Student: The target is probable thiopurine S-methyltransferase isoform X1 from Malacalcyonacea, possibly just one domain of it.

Target sequence: MSGAIALQFEDWESAWATATSGWHNWHLSHVNTNLKDNIEFLTDGKKACKILVPFCGKTLDLLWLVENGHHAIGVELIQKAVDDFFQENKISFKVKTVDGYQCFEAFDGKLTIFVGDYFKLSSLLIGGKVDGIWDCNALGALVPNDWDRHLKTSLELLDPSHGRILIQAFLYDDKAHPEGPPCSVSEEELKRRLGSEYEVELLSKRSDEVARKRFRFELSWLYVCLTGIKRKLSA

Starting minibinder: MKNDTDDERQFVYSMLRQMIYHAYMLQGREGVRAYYEVLREASDDDSPEDVFERLRRLIRRLRRLKRRRER

Co-folded model of the target and the binder:
Amino acid sequence: MSGAIALQFEDWESAWATATSGWHNWHLSHVNTNLKDNIEFLTDGKKACKILVPFCGKTLDLLWLVENGHHAIGVELIQKAVDDFFQENKISFKVKTVDGYQCFEAFDGKLTIFVGDYFKLSSLLIGGKVDGIWDCNALGALVPNDWDRHLKTSLELLDPSHGRILIQAFLYDDKAHPEGPPCSVSEEELKRRLGSEYEVELLSKRSDEVARKRFRFELSWLYVCLTGIKRKLSA
Amino acid sequence: MKNDTDDERQFVYSMLRQMIYHAYMLQGREGVRAYYEVLREASDDDSPEDVFERLRRLIRRLRRLKRRRER
């Protein structure tokens, strides 16, 4: 009996990842259509942009960005997800440590993934400001008390003159259902937190009955929303 | 012909990843360990909804623990 309590955190993570392989089949086998359909907003039509993807996991969006001539920068807390990304996609990579982050580099530096805490990231660490941020369900992963910090981190990494953000998040009635995670992120709440210096534009809003049922059985409605953010030039 | 099912799967997968980040922000490595313990109890036969509900219950417990530590 005492031997069972000797398992370490790393032992549990490794054994669990192996035992739950069926759950790994939920990840997408292709690029997110919201990214593909709205890349022109994110890049402002520019070529060879630096695009940051917070909480990137194993997303194929990183590869699509590289294939389309952009520099993709991923940030992911869980090293296992990054290891699996490179192994499953058979990508050759190099690893170095920078200020406590492991940095995985591939495609001659066109793809970099930093393993660590997004809130501690700086533009110096990642080699300068980015042209765009693809926030795919990253903001909504946090409790609302952390949203100002997340947005501040993102804006400090973003080029202040031409940088743009795409945010994909859920929307549901959080007054009637003050639950999460994932949390409901409204255009109104984004406008309030970002203030008058930023334009906030709803680019897509679609009902998703599968997510509604899987997320909350008692939800009357749920949308997947895509919101674009850019700085007001004349403000 | 469309990849609607794969989009829904990426979306569901992204939701699961949101919950692990939530657990980390609440309790650090202990939150992540608890998250993986929930997934260890899951099987391929469990519905996504059942697993989400178990993870949501975990998140509520982790919130209560964080509030107690912050007194």

Tutor: All structures and binding outcomes here are predictions from modeled complexes, not measurements.

Student: Would Y36W, in the binder's second helix, tighten or loosen the predicted grip?

Tutor: Neither, likely. Tyr36 rests against the target's Trp16, and the larger tryptophan also reaches Trp12 and His24. The wider aromatic contact brings no clear gain, so we keep the starting design.

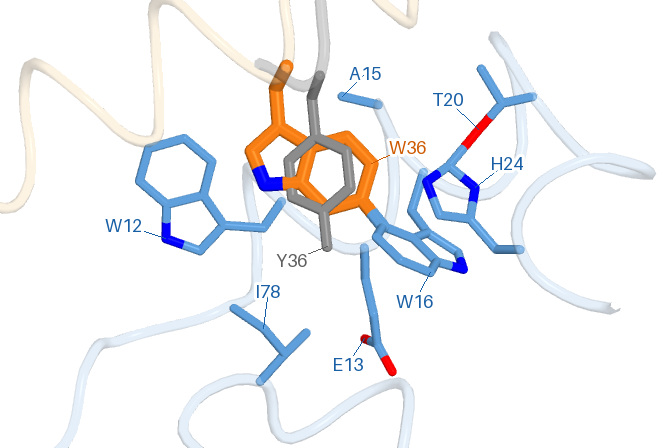
Y36W near the target's Trp12, Trp16 and His24, with the old side chain gray, the new one orange and target residues blue. Each close-up shows one of several predicted models, with close polar atoms joined by dashes; the text counts only contacts that most of the models share.

Student: S43F/I59E, in the binder's loop and third helix: good idea or bad idea?

Tutor: Bad idea; predicted binding drops. Ser43 grazes the target's Trp23, and Ile59 its Pro181. The candidate has no reliable pose, so its contacts are unknown. Phenylalanine might crowd the loop, or glutamate might sit poorly by a nonpolar ring, but the two effects can't be separated.

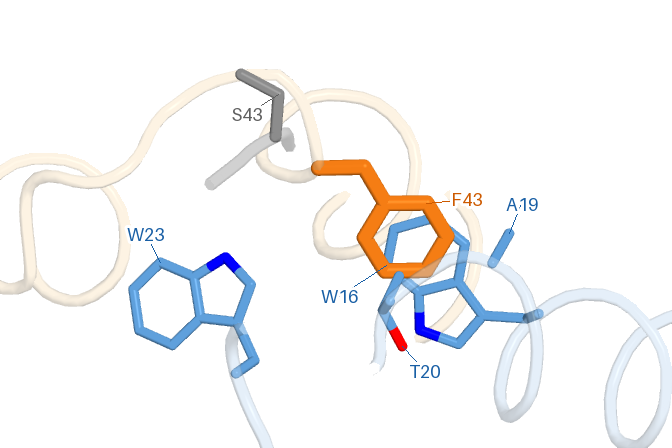
S43F near the target's Trp23, with the candidate laid onto the earlier pose.

Student: Where does D46L stand relative to the working design?

Tutor: Level with it in the predictions. Asp46, in the binder's loop, only brushes the target's Trp23, and leucine finds no lasting contact. We keep aspartate.

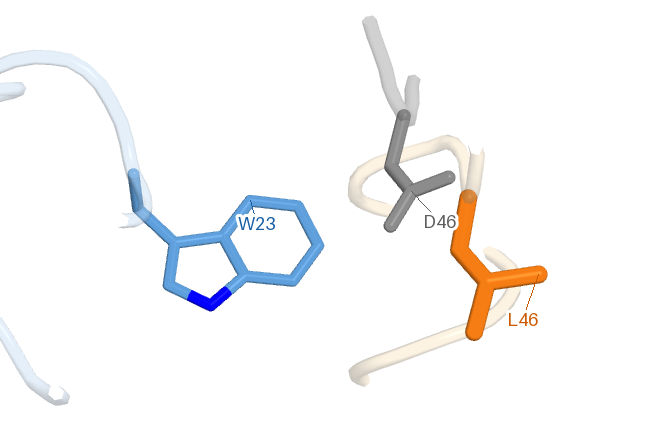
D46L and the target's Trp23.

Student: Say whether D6E, in the first helix, hurts or helps binding.

Tutor: Neither, as modeled. Asp6 hydrogen-bonds to the target's Ser29 and lies against His30. The longer glutamate does the same and also reaches Ser29's backbone. Either acid seems to serve, and Asp6 stays.

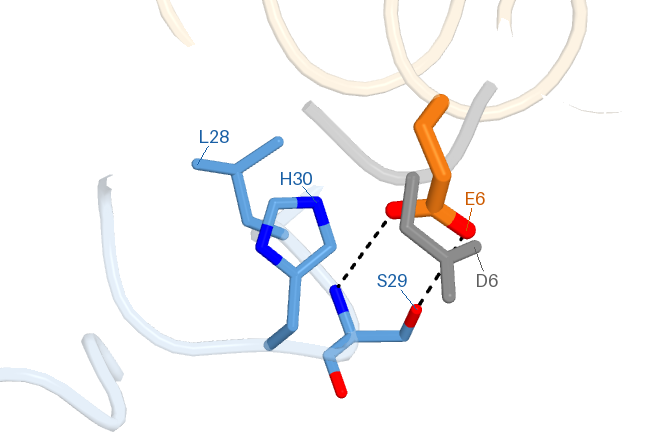
D6E beside the target's Ser29 and His30.

Student: Would M15Y, further along that helix, tighten or loosen the grip?

Tutor: Neither is expected. Met15 nestles against the target's Pro182 and Phe215, and tyrosine adds Pro181. This nonpolar patch appears to accept a chain or a ring, so methionine remains.

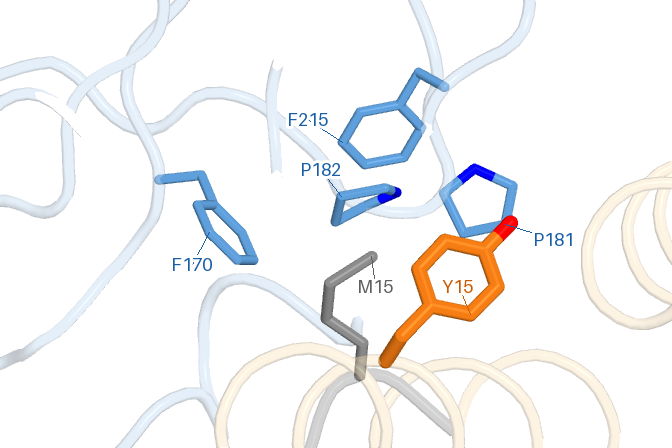
M15Y among the target's Pro181, Pro182 and Phe215.

Student: Is R56Y, in the third helix, a good or bad idea?

Tutor: Good idea; predicted affinity rises sharply. Arg56 hardly meets the target's Arg216, which shares its positive charge. Tyrosine lies against Arg216 and hydrogen-bonds to the backbone of the target's Pro181. Replacing a like charge with a ring that can both pack and bond plausibly explains the gain. This becomes the working design.

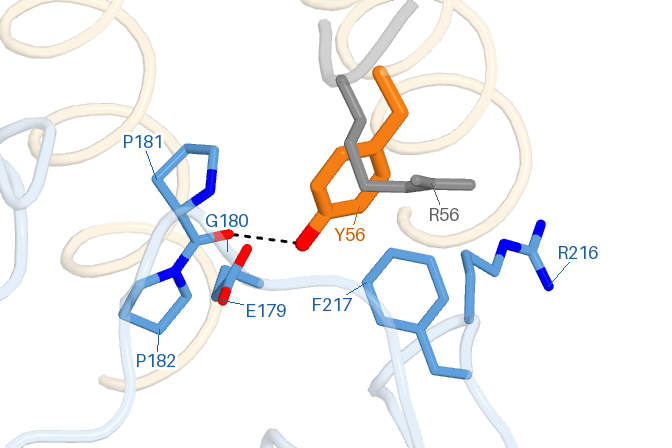
R56Y near the target's Pro181 and Arg216.

Student: Where does S14T, in the first helix, stand against that?

Tutor: Ahead, by prediction. Ser14 hydrogen-bonds to the target's Asn137, while threonine sits against both Asn137 and Phe170. The binder's Gln18 also gains a hydrogen bond to Asn137's backbone. Threonine's extra methyl probably fills a small gap while leaving a hydroxyl available. We carry it forward.

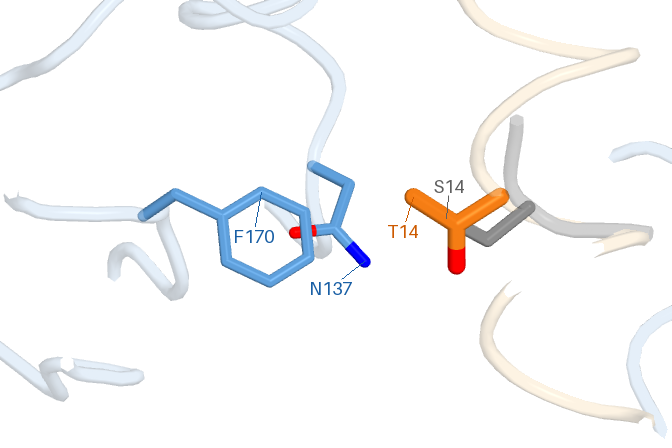
S14T beside the target's Asn137 and Phe170.

Student: Say whether S47I/R67Y hurts or helps.

Tutor: Neither, in the model. Ser47, in the binder's loop, skims the target's Trp23, whereas isoleucine leans on Trp23 and Trp26. In the third helix, Arg67 has no stable partner, and tyrosine finds the target's Asn145. But the pose shifts and the binder's Asp6 and Tyr13 lose contacts, perhaps offsetting the additions. Neither edit is kept.

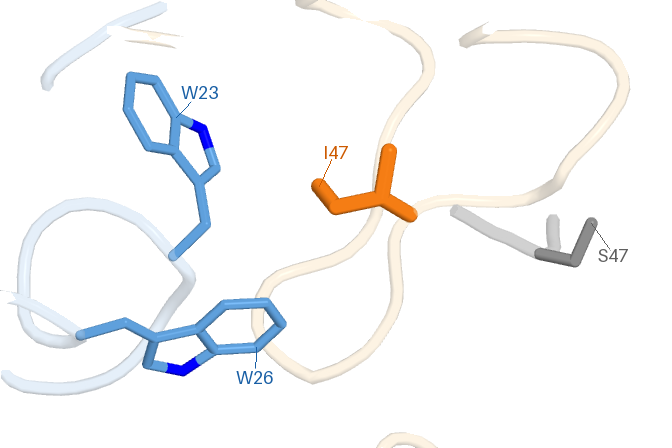
S47I near the target's Trp23 and Trp26, with the old binder laid onto the new pose.

Student: Would H22R, in the first helix, tighten or loosen the grip?

Tutor: Likely neither. His22 hydrogen-bonds to the backbone of the target's Ala141 and touches Val143 and Pro181. Arginine keeps these and adds a bond to Glu179's backbone. Meanwhile the binder's Arg63 loses its hold on Glu179 and Gly180, so this may be just an exchange. The working design is unchanged.

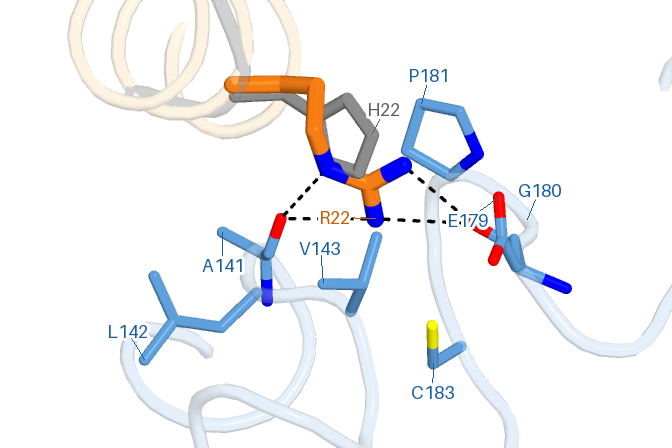
H22R among the target's Ala141, Val143, Glu179 and Pro181.

Student: And Y13G/H22R: good idea or bad?

Tutor: Good idea; computed affinity rises. Arg22 again adds the bond to the target's Glu179 backbone. Tyr13, in the first helix, contacts the target's Trp26 and Leu28 and bonds to Lys58's backbone, while glycine scarcely reaches Trp26. Nearby, the binder's Asp6 gains a hydrogen bond to the target's His30, and Arg9 gains bonds to the backbone of Asn25 and His27.

Since H22R alone is level, Y13G seems to matter, though it may need Arg22. Glycine usually destabilizes helices, but losing the ring may let this one settle against the target's loop. Both edits enter the working design.

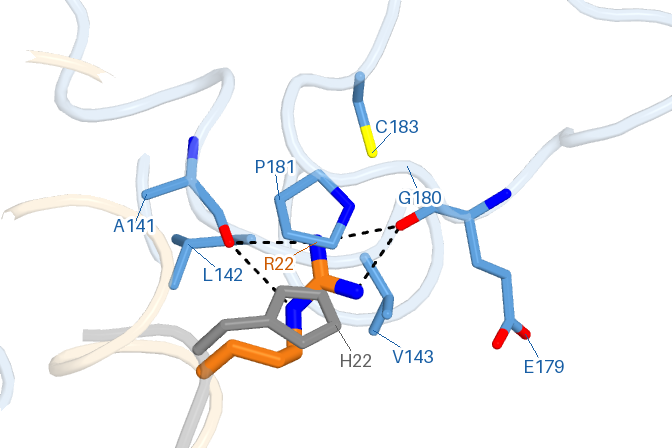
The H22R edit of Y13G/H22R, near the target's Ala141, Glu179 and Pro181.

Student: Where does I20V, in the same helix, stand?

Tutor: Level with the working design, as predicted. Ile20 presses on the target's Ile78. The shorter valine nearly loses touch, but the binder's Tyr36 now meets Ile78 and may compensate. Isoleucine stays.

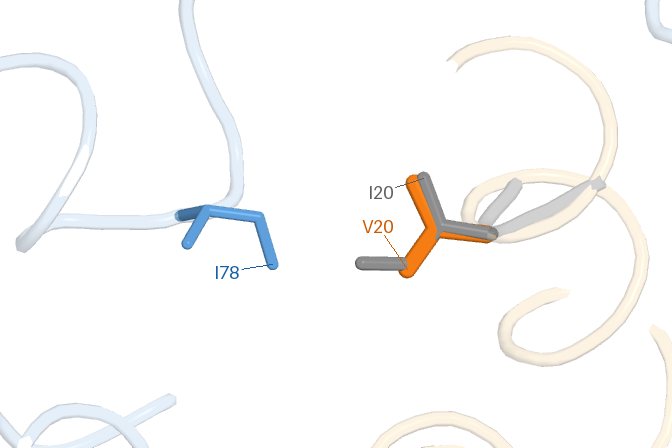
I20V beside the target's Ile78.

Student: Say whether Y21L, next door, hurts or helps.

Tutor: Neither is predicted. Tyr21 lies against the target's Phe55 and Leu77, hydrogen-bonding to Glu76 and Leu77's backbone. Leucine can't make those bonds, but keeps Phe55 and picks up Ala141 and Leu142. Nonpolar packing apparently makes up the difference. We retain tyrosine.

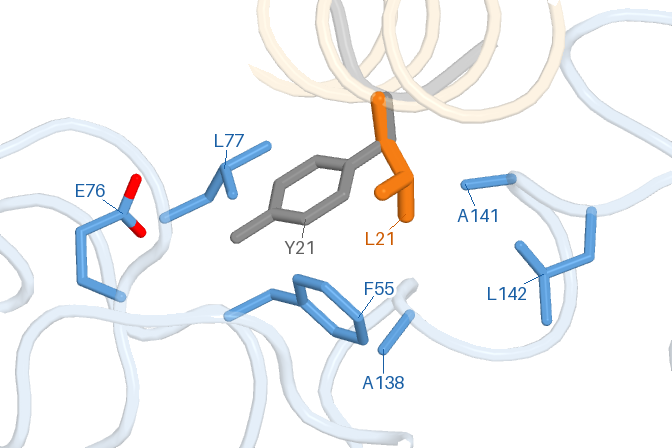
Y21L among the target's Phe55, Glu76, Leu77, Ala141 and Leu142.

Student: Would R22L/R33V tighten or loosen the grip?

Tutor: Loosen it, the model suggests. Leu22 keeps the target's Pro181 but gives up Val143 and the backbone bonds to Ala141 and Glu179. In the second helix, Val33 preserves arginine's contact with the target's Trp12 and adds Ala15. The binder's Tyr21 also loses its bonds to the target's Glu76 and Leu77. Lacking a hydrogen-bond donor at 22 is a plausible cause, but neither edit is isolated. Both are dropped.

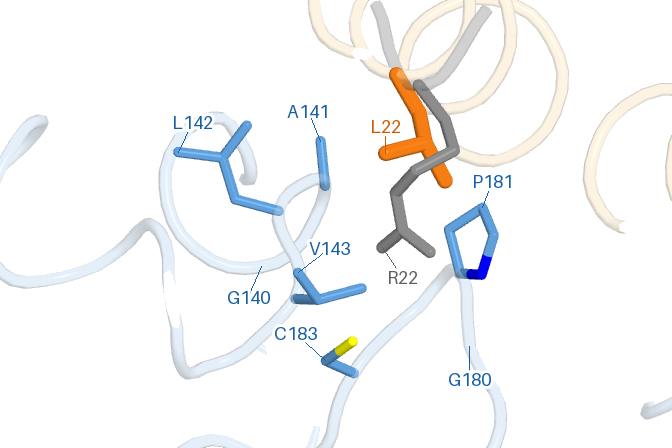
R22L near the target's Ala141, Val143 and Pro181.

Student: Is E53H, in the third helix, a good or bad idea?

Tutor: Neither, really; predicted binding holds steady. Glu53 forms a salt bridge with the target's Arg216, and histidine makes no persistent contact. The bridge may be worth little because water competes for it. Glutamate stays.

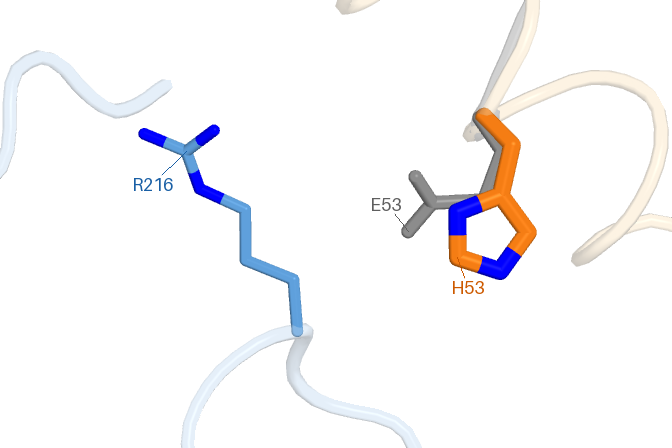
E53H and the target's Arg216.

Student: Where does Y21I stand?

Tutor: Level in the predictions, so it isn't adopted. Isoleucine gives up tyrosine's contacts with the target's Glu76 and Leu77, keeps Phe55 and adds Ala141. As with leucine, a sizable hydrophobic side chain seems sufficient.

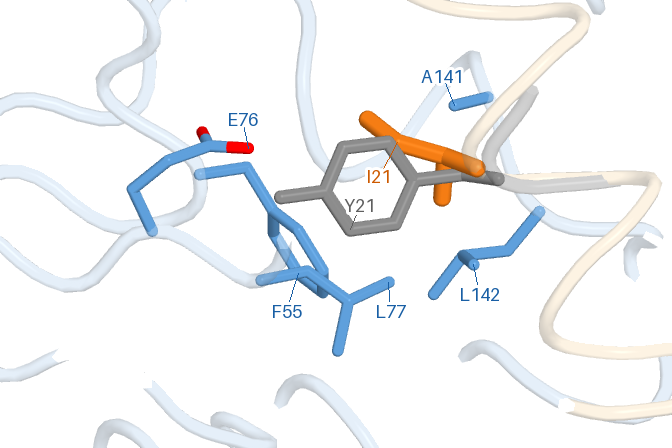
Y21I near the target's Phe55, Leu77 and Ala141.

Student: Which design is best overall?

Tutor: The one carrying Y13G/S14T/H22R/R56Y. It is predicted to bind far better than the start, with a confidently modeled interface.

Its sequence: MKNDTDDERQFVGTMLRQMIYRAYMLQGREGVRAYYEVLREASDDDSPEDVFERLYRLIRRLRRLKRRRER

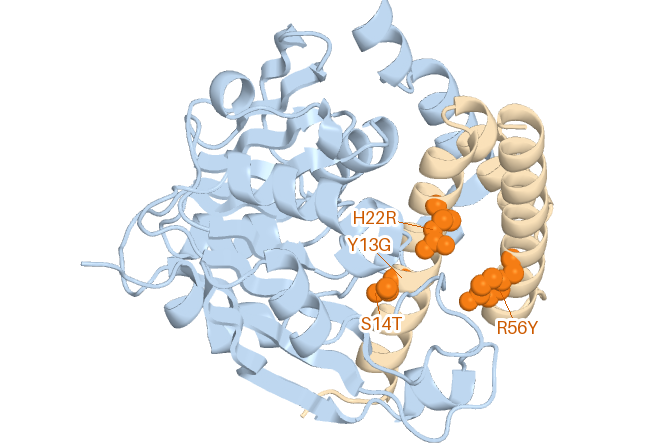
The final complex, with the target pale blue, the binder pale orange and side chains that differ from the start as orange spheres.

Student: What does this target want from a binder?

Tutor: The predictions favor a first helix that mixes nonpolar packing with hydrogen bonds to the target's backbone. The binder's Phe11 and Met15 cover the target's Phe170, Phe215 and Pro182, while Val12 and Leu16 meet the tryptophans at 23 and 26. The binder's Arg9, Arg17 and Gln18 supply backbone bonds. None of these except Met15 is varied, so their importance is inferred from contacts.

The clearest preferences are on the binder at 56, for tyrosine against the target's Pro181 and Arg216, and at 14, for threonine against its Asn137 and Phe170. Glycine at 13 is favored together with arginine at 22. Position 21 accepts tyrosine, leucine or isoleucine, and 6, 15, 20, 36 and 53 also tolerate the edits tried.

The predictions argue against arginine at 56, beside the target's Arg216, and against the pairs S43F/I59E and R22L/R33V. They also caution against adding bulk just to make contacts: larger rings at 15 and 36 touch more of the target without improving modeled binding.